# Designing a minibinder against a PqqD family protein

The target is a PqqD family protein from a Myxococcales bacterium.

Target sequence: MPQPERFALHSHARFRVIDGEGVFVLQESGEVLVVNRVAAAVVAGVREGASRAELVSRLVTRFDVEHARASQDVDALLQDLVAAGALVPTPDTSGSDR

Starting binder: SELEEAYELAAELGAESADEAIEIARELFDYVEELEEEGAPPEETEILLRVAKILLEAYFGEDGRLRYIYWYLKQ

In silico complex, binder last:
């Protein structure tokens, strides 16, 4: 089963970085989430169009952590944000030419 | 300081419940978007966003709608 590789901000979510933390306002559910500085940087990368693999690579380089750990942490963060209604996976076009 | 100004403004608004804090924060986010569309500098909008966050933080932990998701890299 393929894992999602690309994500976007949920259409009902609003996101701002405030004093280095990320704040989501989830207008449909009426929930508010705050994420720390590193997580906010990951979300900013998602909004710029970075894939999961690109986000992992950036963390490995910046923090000199093992790739398997960075991958696990990024996957956990993205899954938590999808479950909270902050992000949505976007479909890959598997038949698309490169 | 600029942070002290944000606390003073939040106290003047004085949200009395989590529901009120969420509504004010949503209105502030919407107002910031309008100001940005009109060309407002970041200095004018950043203070409003800080006020919104302060109001929300006063009610974190009171119900499941206002919460932190903290994430740290592991070695």

All structures and binding outcomes here are computational predictions, and none comes from an experiment.

## Tryptophan 71 to asparagine, lysine 74 to asparagine

These two binder mutations leave predicted binding about the same, so the starting design remains the parent sequence. Trp71 fills a hydrophobic patch that includes target Val38, Leu59 and Leu77, whereas Asn71 makes no lasting contact. Binder Tyr72 may compensate, gaining a backbone hydrogen bond to target Asn36 and packing against Ala76.

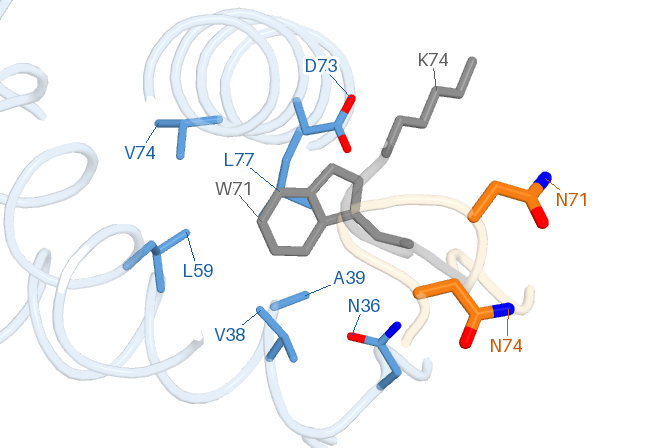
Tryptophan 71 to asparagine and lysine 74 to asparagine near target Asn36, Val38 and Leu77, with old side chains gray, new ones orange and target residues blue. Here and below, any dashes link polar atoms that lie close in one sampled model; a bond that most other predictions lack is treated as absent in the text.

## Isoleucine 22 to glutamine, aspartate 30 to tyrosine, leucine 49 to phenylalanine, glutamine 75 to arginine

This variant is predicted to weaken binding greatly and is dropped. In the parent sequence, Ile22 rests on target Val32, and Leu49 on target Arg16 and Ile18. Polar glutamine may suit the valine poorly, but the variant cannot be placed reliably on the target, so the cause is uncertain.

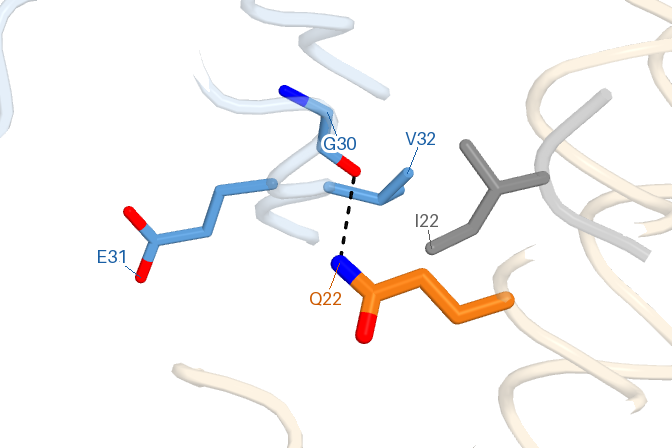
Isoleucine 22 to glutamine beside target Gly30, Glu31 and Val32.

## Arginine 26 to tyrosine, leucine 66 to tyrosine, isoleucine 69 to phenylalanine, lysine 74 to asparagine

The modelled interaction gets stronger, and all four mutations carry forward. Arg26 only grazes target Gln27, but Tyr26 packs against His12, Arg14, Val25 and Gln27 and hydrogen bonds to all but the valine. A ring with a hydroxyl plausibly suits this partly polar surface. Binder Tyr66 retains the contact with target Val32, while binder Phe69 reaches further, to target Val35, Asp80 and Leu81. The credit cannot be divided among them.

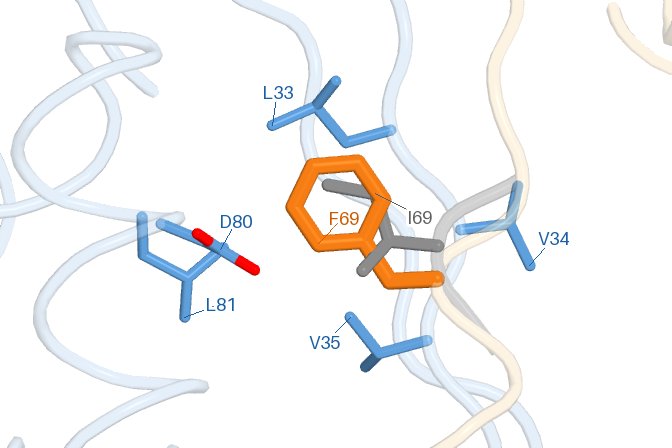
Isoleucine 69 to phenylalanine beside target Leu33, Val35, Asp80 and Leu81.

## Phenylalanine 60 to lysine, phenylalanine 69 to isoleucine

This pair is expected to help and enters the parent sequence. Lys60 gives up the contact with target Val34, which binder Tyr66 takes over. Restored Ile69 loses target Asp80 and Leu81 but keeps its backbone pairing with Val34. The contacts do not readily explain the gain.

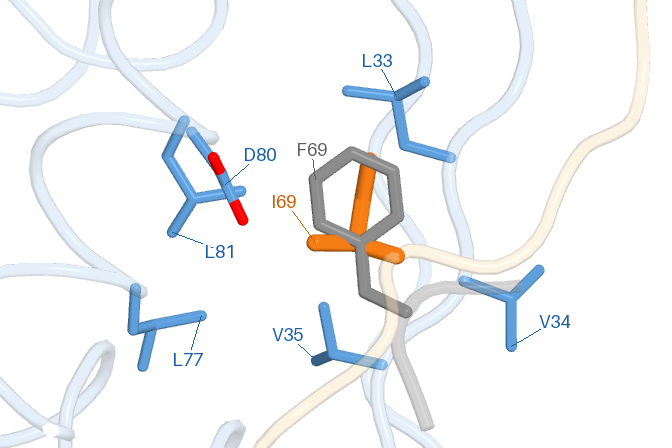
Phenylalanine 69 to isoleucine near target Leu33, Val34 and Leu81.

## Phenylalanine 29 to histidine, tyrosine 68 to phenylalanine

Together these are predicted to impair binding severely, and neither is kept. Phe29, in the second helix, lies across target Arg14, Phe15, Arg16, Ile18, Val23 and Val25, while binder Tyr68 touches target Val34. Smaller, more polar histidine may cover that broad patch poorly, though no dependable pose emerges to check this.

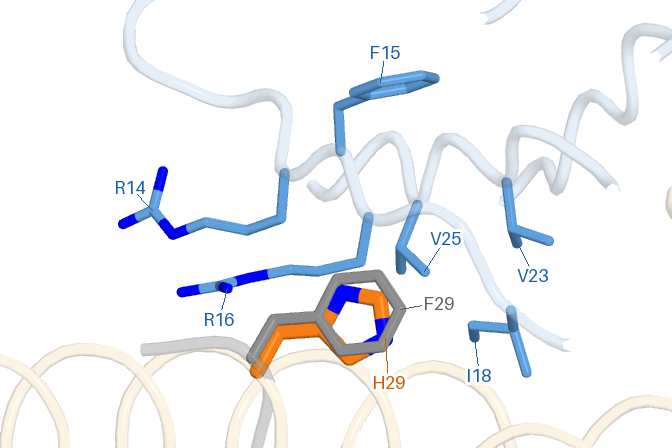
Phenylalanine 29 to histidine among target Arg14, Arg16, Ile18 and Val25.

## Arginine 50 to tyrosine, lysine 53 to histidine

The modelled interaction gets weaker, so the parent sequence stands. In the third helix, Tyr50 loses the salt bridge to target Asp19, while His53 still touches target Ile18. Binder Leu49 and Leu56 lose their packing on target Ile18 and Val32, respectively, suggesting that the helix sits less snugly.

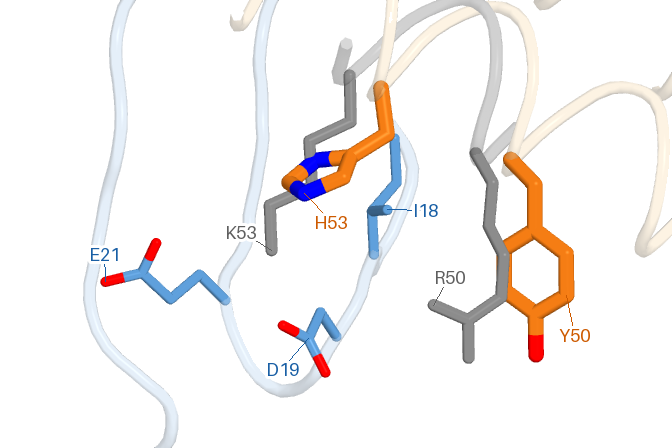
Arginine 50 to tyrosine and lysine 53 to histidine near target Ile18, Asp19 and Glu21.

## Phenylalanine 29 to leucine, glutamate 33 to glutamine

These mutations are expected to hurt and are discarded. Leu29 keeps target Arg14, Arg16 and Val25 but no longer reaches Phe15, Ile18 or Val23. Binder position 33 hardly meets the target in either form, so losing the ring is the likelier cause.

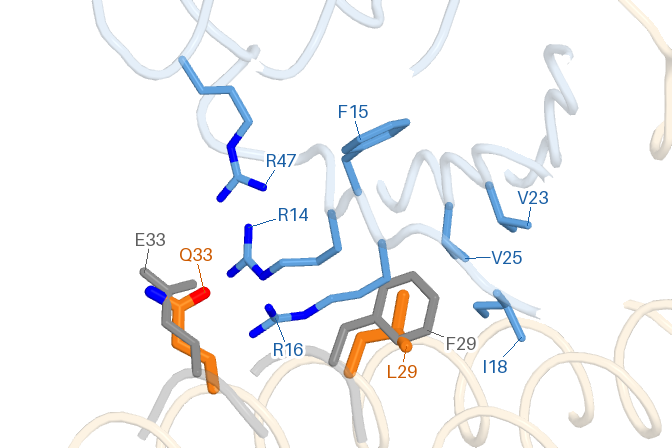
Phenylalanine 29 to leucine and glutamate 33 to glutamine near target Arg16, Ile18 and Val23.

## Alanine 18 to isoleucine, leucine 73 to isoleucine

This variant is predicted to improve binding and becomes the parent sequence. Binder position 18 stays off the interface, so any effect there is presumably indirect. Ile73 trades target Leu59 and Asp73 for Val38 while keeping Val65. Nearby, binder Trp71 gains hydrogen bonds to target Asn36 and Asp73, hinting at a better seated loop.

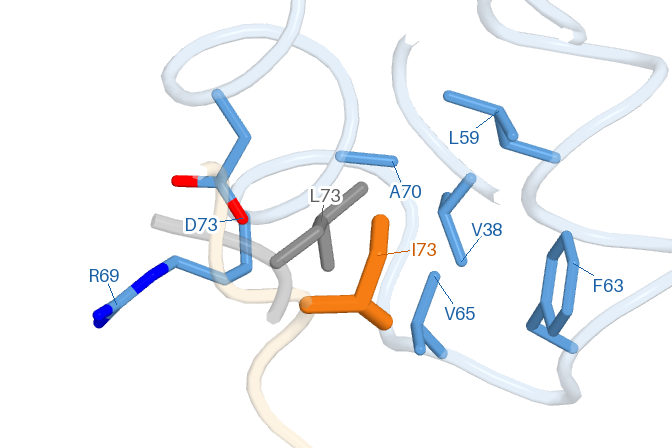
Leucine 73 to isoleucine near target Val38, Leu59, Val65 and Asp73.

## Alanine 25 to leucine, glutamate 33 to asparagine, arginine 50 to glycine, arginine 65 to proline

The modelled interaction gets much weaker, and the set is rejected. Leu25 adds packing on target Val25, and binder Asn33 hydrogen bonds to target Arg16. However, binder Gly50 loses the salt bridge to target Asp19 and may destabilize its helix. Binder Pro65 keeps the backbone pairing with target Val32 but loses the hydrogen bond to Gly30.

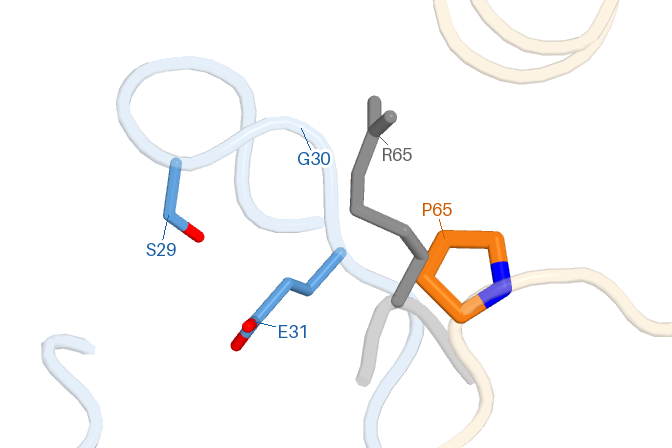
Arginine 65 to proline beside target Ser29, Gly30 and Glu31.

## Isoleucine 22 to threonine, phenylalanine 29 to tyrosine, lysine 53 to leucine, glycine 64 to phenylalanine

This combination is expected to hurt badly and is set aside. Smaller Thr22 loses target Val25, Glu31 and Val32, keeping only Gly30. Binder Tyr29 exchanges packing on target Val23 for a hydrogen bond to its backbone. Uncharged Leu53 forfeits both the salt bridge to target Glu21 and the hydrogen bond to the Ile18 backbone, and binder Phe64 finds no partner. Several losses may add up.

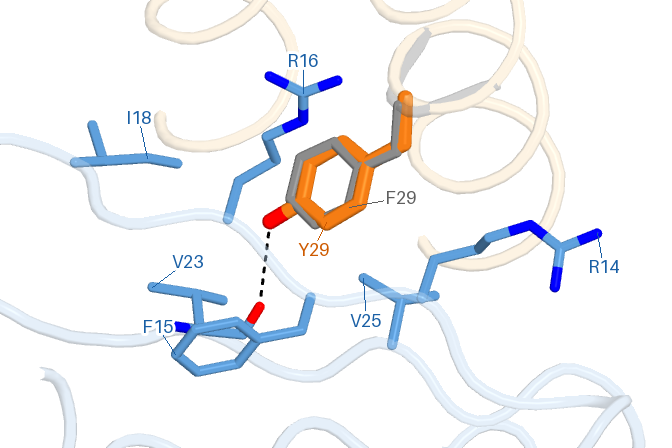
Phenylalanine 29 to tyrosine among target Arg14, Ile18, Val23 and Val25.

## Glutamate 33 to leucine, arginine 50 to tyrosine

Predicted binding is essentially unchanged, and the parent sequence stays. Leu33 remains peripheral, while Tyr50 replaces the salt bridge with packing on target Ile18 and Asp19. That bridge therefore looks dispensable, which casts suspicion on histidine 53 in the earlier variant containing Tyr50.

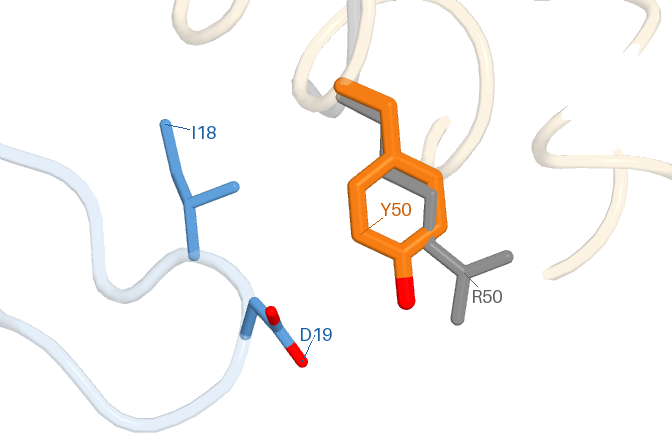
Arginine 50 to tyrosine beside target Ile18 and Asp19.

## Tryptophan 71 to glycine, isoleucine 73 to leucine

The pair is predicted to strengthen binding, and both mutations are kept. Gly71 surrenders the tryptophan's extensive packing, but binder Tyr72 now contacts target Ala76 and Leu77 and forms a backbone hydrogen bond to Asn36. Binder Leu73 regains target Leu59 and Asp73 while holding Val38 and Val65. Glycine's flexibility may let these neighbors settle onto the target's helices.

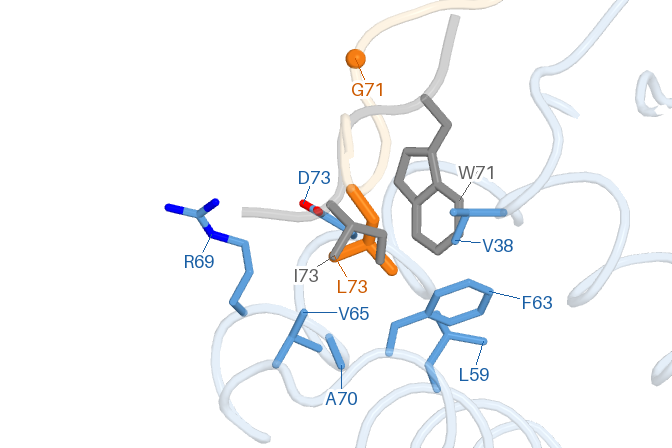
Tryptophan 71 to glycine and isoleucine 73 to leucine near target Val38, Leu59, Val65 and Asp73.

## Isoleucine 22 to methionine, tyrosine 26 to histidine, leucine 49 to alanine, lysine 53 to arginine

These mutations are predicted to weaken binding sharply, and none is retained. Met22 and Arg53 preserve their predecessors' contacts. His26, however, loses its hydrogen bonds and its packing on target His12 and Val25, and binder Ala49 no longer reaches target Arg16. These two smaller side chains are the likelier causes.

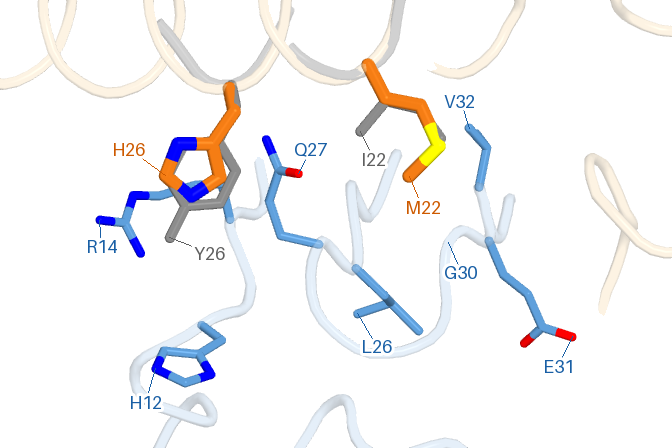
Tyrosine 26 to histidine and isoleucine 22 to methionine near target His12, Arg14, Gln27 and Val32.

## Tyrosine 26 to tryptophan, valine 51 to alanine, tyrosine 66 to alanine, isoleucine 69 to phenylalanine

The modelled interaction gets far weaker, leaving the parent sequence in place. Trp26 lacks the tyrosine's hydrogen bonds to target His12 and Arg14, and binder Ala66 largely abandons target Val32 and Val34. Binder Phe69 adds target Val35 and Asp80, apparently without making up the loss. Position 51 stays away from the target.

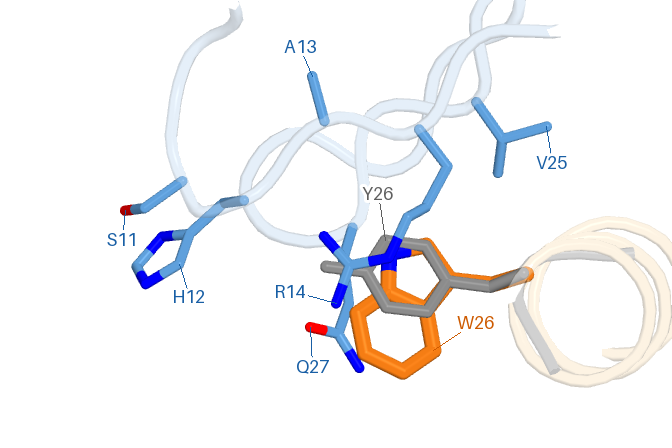
Tyrosine 26 to tryptophan near target His12, Arg14, Val25 and Gln27.

## Tyrosine 72 to leucine, leucine 73 to valine

This pair is expected neither to help nor to hurt and is not adopted. Leu72 loses the hydrogen bond to target Asp80 but keeps Leu77 and adds Val38 and Ala39. Shorter Val73 holds only target Val38 and Val65. The loop seems to accept several hydrophobic arrangements.

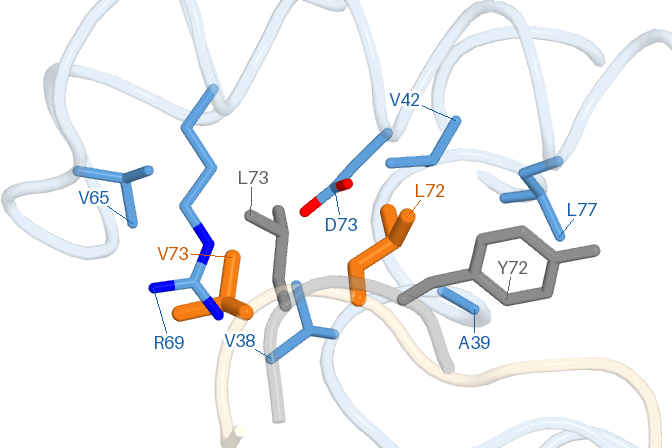
Tyrosine 72 to leucine and leucine 73 to valine near target Val38, Val65 and Leu77.

## Phenylalanine 29 to tyrosine, glutamate 36 to aspartate, lysine 53 to arginine, leucine 56 to phenylalanine

This variant is predicted to impair binding heavily and is dropped. Binder Asp36 and Arg53 maintain the salt bridges to target Arg16 and Glu21, respectively. Binder Tyr29 and Arg53 both lose packing on target Val23, which the bulkier binder Phe56 now touches. Disturbed packing around that valine may be responsible.

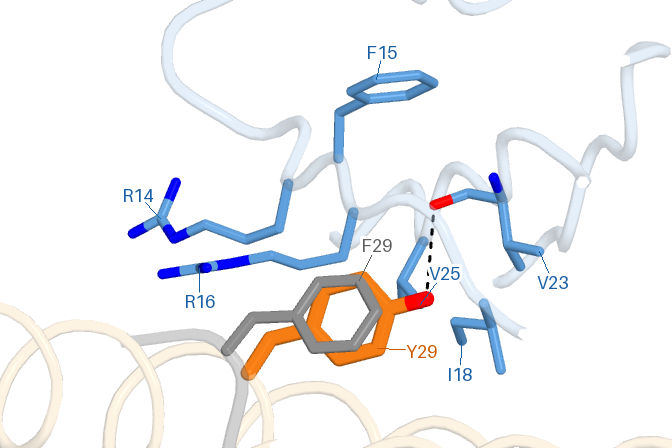
Phenylalanine 29 to tyrosine near target Arg16, Ile18 and Val23.

## Phenylalanine 29 to tyrosine, leucine 49 to lysine

The pair is expected to hurt greatly and is not kept. Tyr29 again hydrogen bonds to the backbone of target Val23 instead of packing on it. Binder Lys49 retains target Arg16 and Ile18 but brings a positive charge close to the arginine. Every Tyr29 variant fares badly, suggesting that the hydroxyl fits poorly, although it is never tested alone.

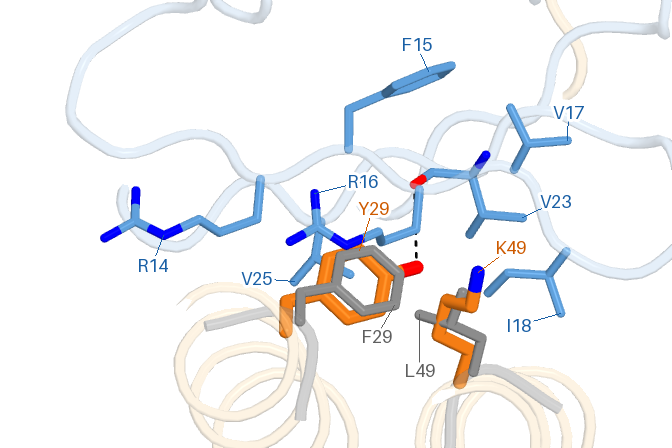
Phenylalanine 29 to tyrosine and leucine 49 to lysine near target Arg16, Ile18 and Val23.

## The resulting design and the target's preferences

The best design is the variant that introduces Gly71 and restores Leu73. It also carries Ile18, Tyr26, Lys60, Tyr66 and Asn74, and is predicted to bind far better than the starting design.

Final binder: SELEEAYELAAELGAESIDEAIEIAYELFDYVEELEEEGAPPEETEILLRVAKILLEAYKGEDGRYRYIYGYLNQ

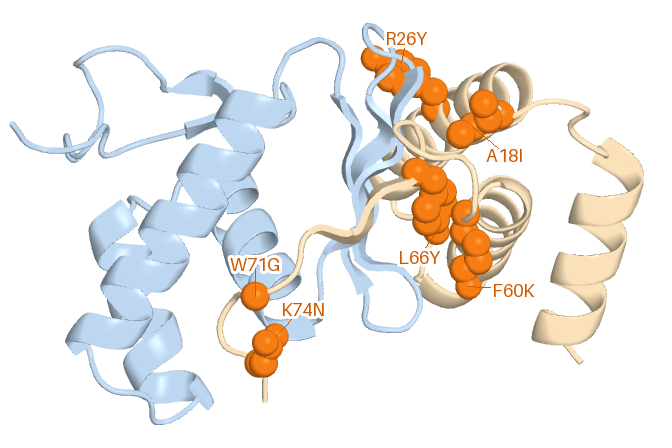
The final complex, with the target pale blue, the binder pale orange and side chains that differ from the start as orange spheres.

The predictions favor a binder that covers the target's strands with Phe29 and with Tyr26, whose hydrogen bonds neither histidine nor tryptophan reproduces. Around these, they favor hydrophobic Ile22, Leu49 and Leu56, with binder Lys53 facing target Glu21 and binder Glu36 facing target Arg16. Binder residues 65, 67 and 69 pair through their backbones with target Val32 and Val34, and a large side chain such as binder Tyr66 covers both valines.

On the target's helices, the predictions favor hydrophobic residues at binder positions 72 and 73, with no need for tryptophan at 71. Positions 33 and 50 appear more tolerant. The changes to avoid, all inferred from combined mutations, are replacing Phe29 or Tyr26, removing the charge at 53, and putting small or polar side chains at 22, 49 or 66.